Mutations in a minibinder against SecB

The target is the protein-export protein SecB: MADENGTDAPEKANGETPQPNGEAQPNQQPQTRILVQYVRDLSFENVAVQKGKLISGQPEIAIQVGLDAKKKPEDDRYEVAIKLKVTSKGKDDGEMIFSMEIDYAGLFEVKNVPEAQLHPFLLIECPRLIFPFLRRVVHDVTRDGGYPPLNLEPFDFVALYRQELQRRAAAEGQGQVGQA

The starting binder is: SSPILILSLSLKFSLDGDRSFRLVIDVYRDENGKLFYIVRMSVRDAEKGREAEGEVRMNEEQMERFMERFEEIFEDGRHFFDRLFELFEEFFQ

In silico complex, binder last:
């Protein structure tokens, strides 16, 4: 066995298939690339810690998610931003525990998407691609703030709504919360 | 005692200055521990000279129907803004 010019590692050629997002016209295939991602703005206010307060009871979390897309001057380029605000308040007293805001964005190259379908494509597909990175920032900032880390599921406005309802139901303290 | 806000979700789209959409869902717990929803929606299509904005209070059954209809709009992106206006007219009288 003197030579072997092809006995190296097996290779898997097709990793990513750009999935069409709906009614593609004949001979068109949508193409999406993330050119760069970045935090545009981040703020965190650790109110309870600043006041030296003990955290008792279950906090109540309010989450606001905004999506924004802007066409760039270059052809086929768009900036898509996810703007998130998270506030935590005491369940019984309504006092602020912490507040976090993050504006996280990516510069995308999007080709072969008809104009009529571009808006939902930019507001569904593009945010889905960068959301995992935003989720990690939220997790890390809340953990570093001294709280149980907040883990957002994959981005889907409906899924976020359902996840939060599930979390509240599980954490409600079913028992006899004697209405004091 | 006053209702307590326990969850707020908002979604807004502003792609090109001509078309925009905002949806805010605020979930409250009332004095009896029951949930109700304040849903605010605005949609604007400057190219067609259309806009609508409103606020409605929903119970759980109404909210489930609203979310199902809203999700359908995202699953099929054709006529996206026309369907947003139809959604508005159905739930925001």
């Amino acid at each position: 066995m003197a030579d072997e010019n092809g006995t190296d590692a097996p290779e898997k050629a097709n990793g990513e298939t750009p999935q069409p997002n709906g009614e593609a016209q004949p001979n068109q295939q949508p193409q999406t690339r993330i050119l760069v991602q970045y935090v545009r703005d981040l703020s965190f206010e650790n109110v309870a810690v600043q006041k030296g307060k003990l955290i008792s009871g279950q906090p109540e979390i309010a989450i606001q998610v905004g999506l924004d897309a802007k066409k760039k001057p270059e052809d086929d380029r768009y900036e898509v931003a996810i703007k998130l605000k998270v506030t935590s308040k005491g369940k019984d007293d309504g006092e602020m525990i912490f507040s976090m805001e993050i504006d996280y964005a990516g510069l995308f190259e999007v080709k072969n998407v008809p104009e009529a379908q571009l808006h939902p494509f930019l507001l569904i597909e593009c945010p889905r691609l960068i959301f995992p990175f935003l989720r990690r920032v939220v997790h890390d900032v809340t953990r570093d703030g001294g709280y149980p880390p907040l883990n957002l599921e994959p981005f889907d406005f409906v899924a976020l709504y359902r996840q939060e309802l599930q979390r509240r139901a599980a954490a409600e303290g079913q028992g006899q919360v004697g209405q004091a | 005692s006053s209702p307590i806000l326990i969850l707020s979700l908002s979604l807004k789209f502003s792609l090109d200055g001509d078309r925009s959409f905002r949806l805010v869902i605020d979930v409250y717990r009332d004095e009896n521990g029951k949930l109700f929803y304040i849903v605010r929606m605005s949609v604007r299509d400057a190219e067609k000279g259309r806009e609508a904005e409103g606020e409605v209070r929903m119970n759980e059954e109404q909210m489930e129907r609203f979310m199902e209809r809203f999700e359908e709009i995202f699953e099929d992106g054709r006529h996206f803004f026309d369907r947003l206006f139809e959604l508005f007219e159905e739930f925001f009288q």

Every structure and effect described here comes from a computed prediction of the interface, not from measurement.

1. What does Ser10Leu + Lys12Phe + Ile25Tyr do to the starting binder, whose Ser10 and Lys12 make backbone hydrogen bonds with target Val65 and Leu67 while Ile25 touches target Phe157? Predicted affinity falls. The mutant has no reliable placement, so contacts cannot explain why, though three larger side chains may crowd the interface.

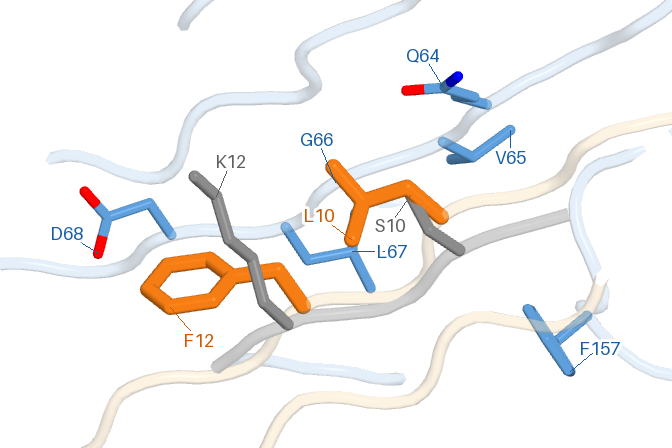
Ser10Leu + Lys12Phe overlaid on the earlier pose near target Val65 and Leu67, with old side chains gray, new ones orange and target residues blue. Dashes in these pictures mark polar contacts in a single prediction; the text follows the consensus of the predictions, so the two can differ.

2. Binder Ile4 grazes target Glu60, while Phe80 and Phe81 rest against target Pro120 and His119. How does Ile4Ala + Phe80Ile + Phe81Leu fare? Predicted affinity holds about level, and the start remains the running best. Ala4 makes no lasting contact, Ile80 meets both His119 and Pro120, and Leu81 brushes His119, suggesting that neither ring is essential.

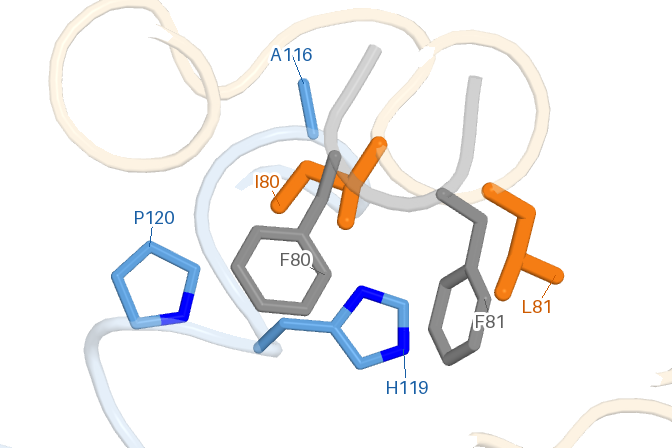
Phe80Ile + Phe81Leu beside target His119 and Pro120.

3. What follows from Ile6Val + Leu11Phe + Gly77Phe, where Ile6 hydrogen-bonds to target Arg168, Leu11 lies against target Leu67 and Phe157, and Gly77 skims target Ala116 and Pro120? The mutations are predicted to destabilize the complex. No dependable pose emerges; perhaps the added rings lack room.

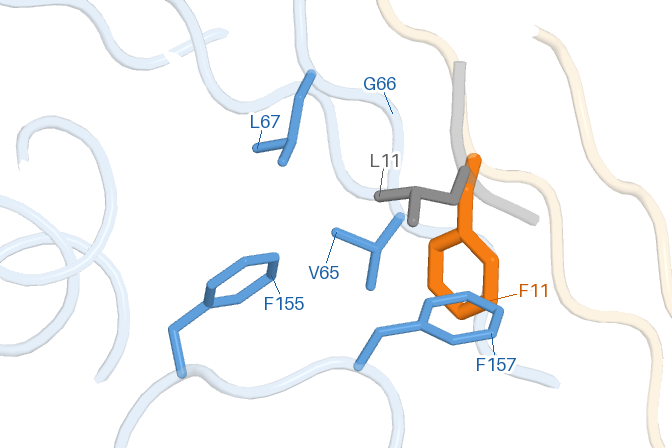
Leu11Phe overlaid on the earlier pose near target Leu67 and Phe157.

4. Binder Leu7, Phe13 and Phe81 touch target Glu164, Leu123 and His119, respectively. What happens with Leu7Gln + Phe13Val + Phe81Asn? Predicted affinity falls. The new contacts are uncertain, but all three mutations remove nonpolar surface, a plausible cost.

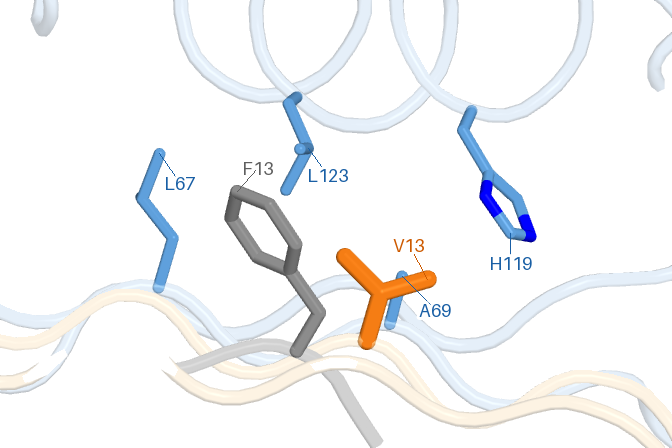
Phe13Val near target His119 and Leu123.

5. How does Leu7Asn + Arg78Asn + Phe80Glu compare, given that Leu7 meets target Glu164, Arg78 has no regular partner and Phe80 meets target Pro120? It is predicted to destabilize the complex. Its pose is unresolved, though polar groups may be poor substitutes for two hydrophobic side chains.

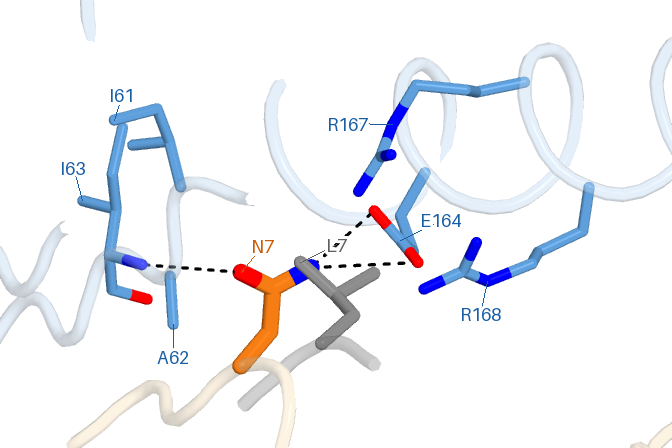
Leu7Asn near target Ile63 and Glu164.

6. Binder Ser10 pairs with target Val65, Leu15 pairs with target Ala69 and touches His119, and Arg29 has no persistent contact. What does Ser10Arg + Leu15Ile + Arg29His bring? Predicted affinity falls, leaving the start as the running best. Without a trustworthy pose, the cause stays open.

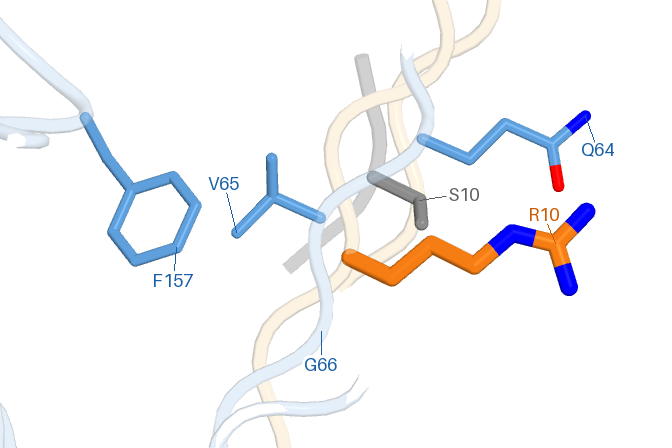
Ser10Arg near target Gln64, Val65 and Gly66.

7. What about Ser8Glu + Ser14Asp + Leu15Pro, where Ser8 makes a backbone bond to target Ile63, and Ser14 and loop residue Leu15 both bond to target Ala69? Predicted affinity rises sharply, and this mutant becomes the running best. Glu8 pairs with target Ile63 and Val65 and hydrogen-bonds to Gln64. Asp14 pairs with target Ala69 and Lys71 and rests on Lys70, despite the like charge of nearby Asp68. Pro15 makes only light contacts, while binder Lys12 gains a salt bridge to target Asp68. More extensive strand pairing probably outweighs the contacts lost by binder Phe80 and Phe81, but no single mutation can be credited.

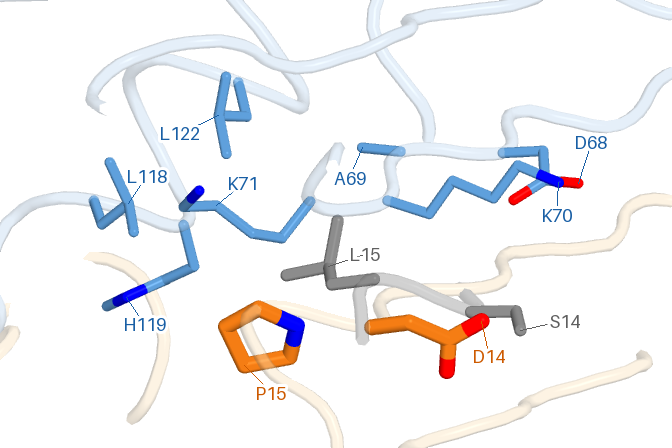
Ser14Asp + Leu15Pro beside target Asp68, Ala69, Lys70 and Lys71.

8. Binder Leu7 now touches target Ile63 and Glu164, Asp16 grazes target Lys71, and Phe80 meets target His119. What is the effect of Leu7Tyr + Asp16Phe + Phe80Pro? Predicted affinity falls steeply. The mutant cannot be placed reliably; proline may disrupt the binder's second helix.

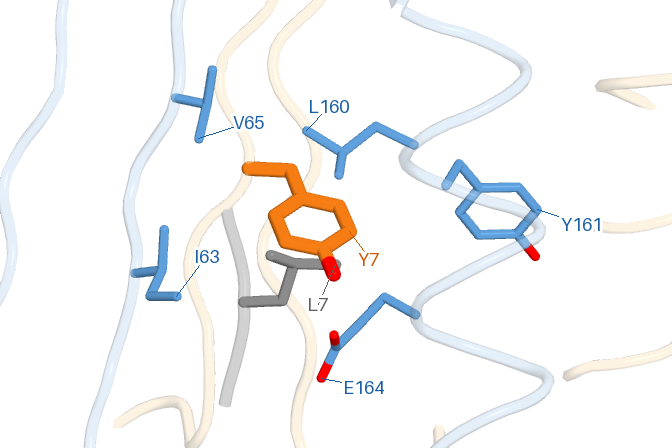
Leu7Tyr overlaid on the earlier pose near target Ile63, Tyr161 and Glu164.

9. How does Ser10Ile + Lys12Ser + Asp14Ser fare, when all three old residues pair with the target strand and Lys12 also forms a salt bridge with target Asp68? It is predicted to destabilize the complex greatly. The backbone bonds survive, but Ser12 has neither the bridge nor the packing against Asp68. That loss may matter, as may added bulk at position 10 or removing a negative charge beside target Lys70.

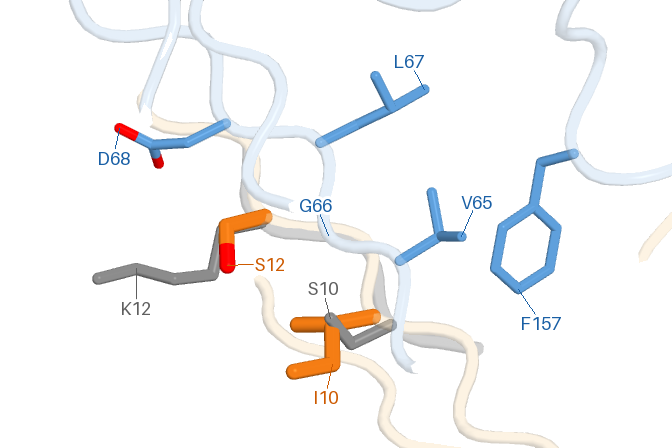
Ser10Ile + Lys12Ser opposite target Val65, Leu67 and Asp68.

10. Binder Leu9 nestles among target Val65, Phe157, Leu160 and Tyr161, while Leu23 touches target Phe157 and Phe80 target His119. What does Leu9Tyr + Leu23Phe + Phe80Tyr do? Predicted affinity falls a long way. No clear pose results, but the patch around Phe157 may be too tight for rings in place of these leucines.

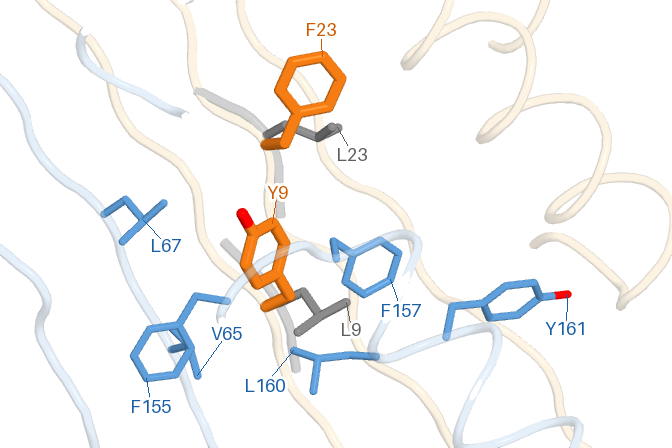
Leu9Tyr + Leu23Phe near target Val65, Phe157 and Tyr161.

11. What comes of Asp16Ile + Phe74Leu + Arg78Ala, where Phe74 lies against target His119, Leu123 and Ile124, and the other two only brush target Lys71 and Ala116? The mutations are predicted to destabilize the complex severely. The new contacts are unknown, though losing the well-packed Phe74 ring is a reasonable suspect.

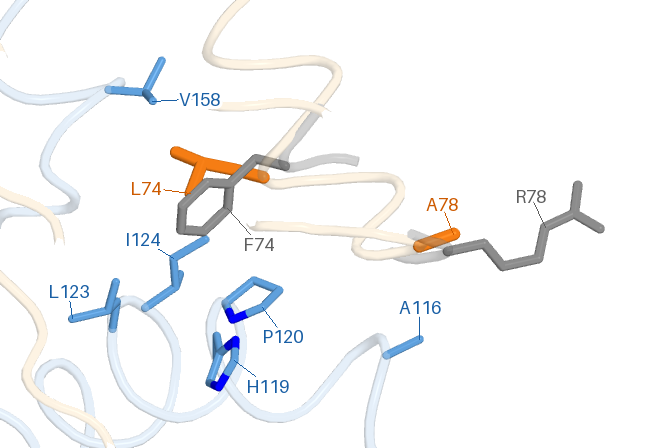
Phe74Leu + Arg78Ala near target Ala116, His119 and Ile124.

12. Binder Glu8 hydrogen-bonds to target Gln64, while Arg29 and Glu71 form salt bridges with target Glu172 and Arg162. Where does Glu8Tyr + Arg29Tyr + Glu71Asp lead? Predicted affinity falls sharply. The placement is uncertain, but removing two charges and shortening a third side chain could disturb all three polar links.

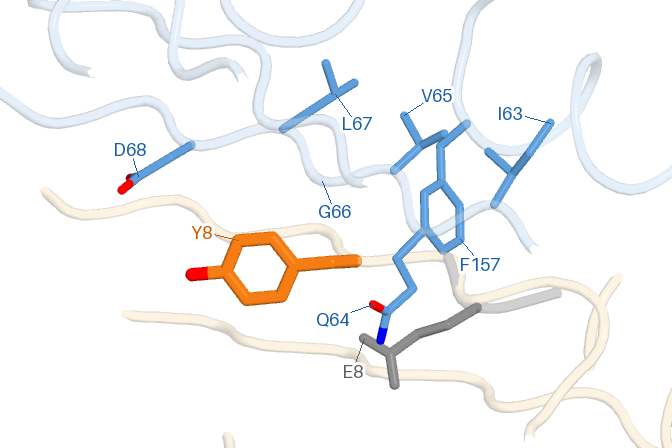
Glu8Tyr overlaid on the earlier pose near target Ile63, Gln64 and Val65.

13. What happens with Ile6Glu + Ser10Arg + Leu35Met, given that Ile6 leans on target Arg168, Ser10 pairs with target Val65 and Leu67, and Leu35 skims target Leu165? Predicted affinity falls heavily. There is no dependable pose to explain it, although Ser10Arg also appears in mutant 6, hinting that arginine fits poorly there.

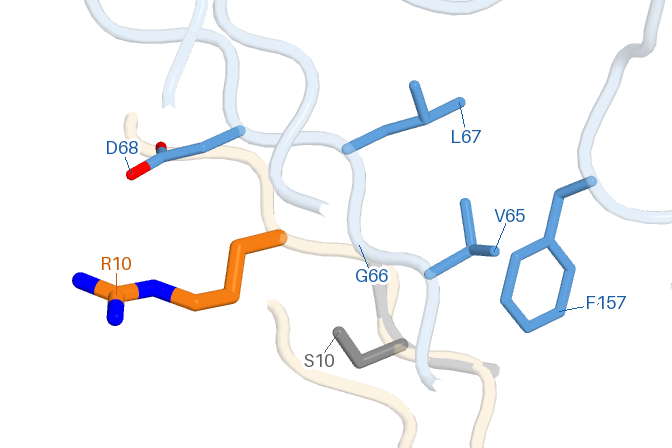
Ser10Arg overlaid on the earlier pose near target Val65, Gly66 and Leu67.

14. Binder Asp14 rests on target Lys70, Gly33 grazes target Glu172, and Phe74 covers target His119, Leu123 and Ile124. How does Asp14Lys + Gly33Ala + Phe74His compare? It is predicted to destabilize the complex strongly. The pose is unresolved; Lys14 might repel the target's lysines, and histidine might be too polar to replace Phe74.

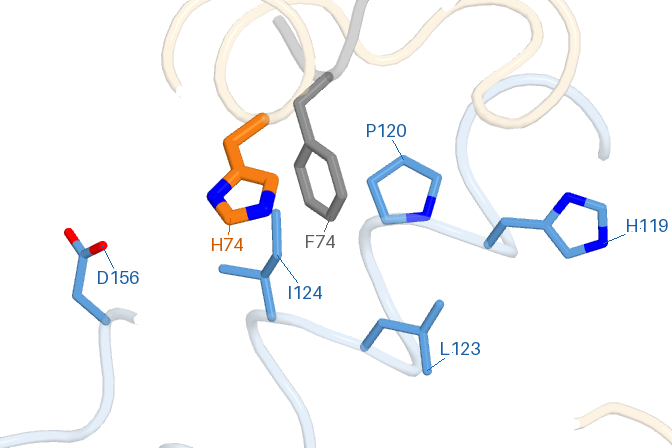
Phe74His near target His119, Leu123 and Ile124.

15. What does Leu7Phe + Lys12Ser + Arg78Glu do, where Leu7 touches target Ile63 and Glu164, Lys12 bridges to target Asp68, and Arg78 brushes target Ala116? It is predicted to stabilize the complex and becomes the running best. Phe7 settles against target Val65, Leu160 and Tyr161, Ser12 hydrogen-bonds to Asp68, and Glu78 stays peripheral. Binder Asp14 also no longer sits close to Asp68. Better hydrophobic burial and less repulsion are plausible causes. Since mutant 9 also carries Lys12Ser, losing the salt bridge seems insufficient to explain that earlier fall.

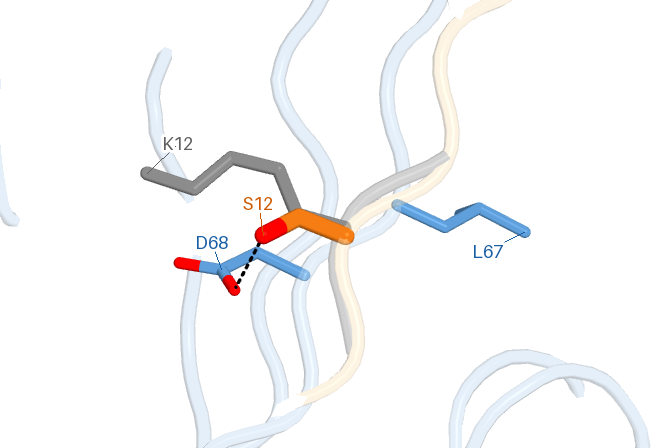
Lys12Ser beside target Leu67 and Asp68.

16. Binder Ile6 touches target Arg168, Ser10 pairs with target Val65 and Leu67, and Phe13 sits among target Leu118, His119, Leu122 and Leu123. What follows from Ile6Thr + Ser10Thr + Phe13Leu? Predicted affinity falls steeply. The strand slips by two residues, pairing Thr6 with target Ile63 and Val65, and Thr10 with target Leu67 and Ala69. Leu13 keeps only His119. The Phe13 ring may help hold the strand in register, though the threonines could also drive the shift.

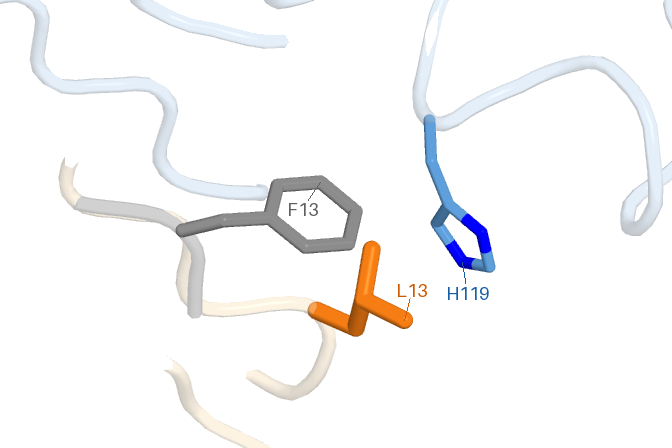
Phe13Leu near target His119, with the old binder overlaid on the new pose.

The overall best is mutant 15, which carries Leu7Phe + Ser8Glu + Lys12Ser + Ser14Asp + Leu15Pro + Arg78Glu and has a confidently modelled interface, with predicted affinity far above the start: SSPILIFELSLSFDPDGDRSFRLVIDVYRDENGKLFYIVRMSVRDAEKGREAEGEVRMNEEQMERFMERFEEIFEDGEHFFDRLFELFEEFFQ

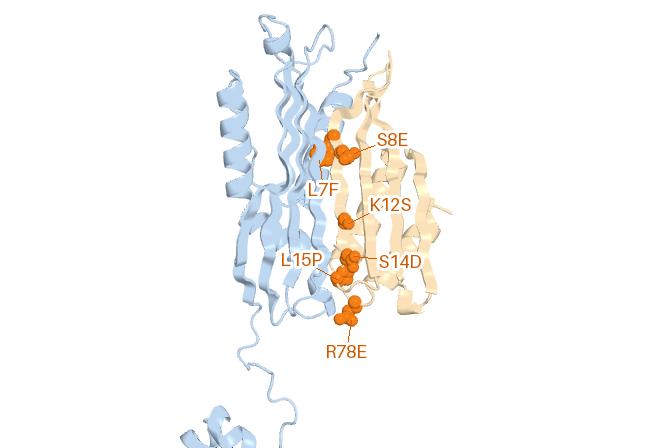
The whole final complex, with the target pale blue, the binder pale orange and side chains that differ from the start as orange spheres.

The predictions favor a binder strand whose positions 8, 10, 12 and 14 pair with the SecB backbone from Ile63 to Lys71. Polar side chains suit these positions: glutamate at 8 beside target Gln64, a small serine at 10, a partner for target Asp68 at 12, and aspartate at 14 near target Lys70, followed by proline. The alternating positions favor hydrophobic residues, with Phe7, Leu9 and Leu11 on the patch around target Phe157 and Tyr161, and Phe13 against the target helix bearing Leu123. From the binder's first helix, Phe74 adds broad packing and Glu71 a salt bridge to target Arg162.

The predictions disfavor larger residues at binder position 10, rings at 9 or 11, polar residues at 7, and the loss of Phe13 or Phe74. Each of these preferences is an inference, because every mutant changes several residues together.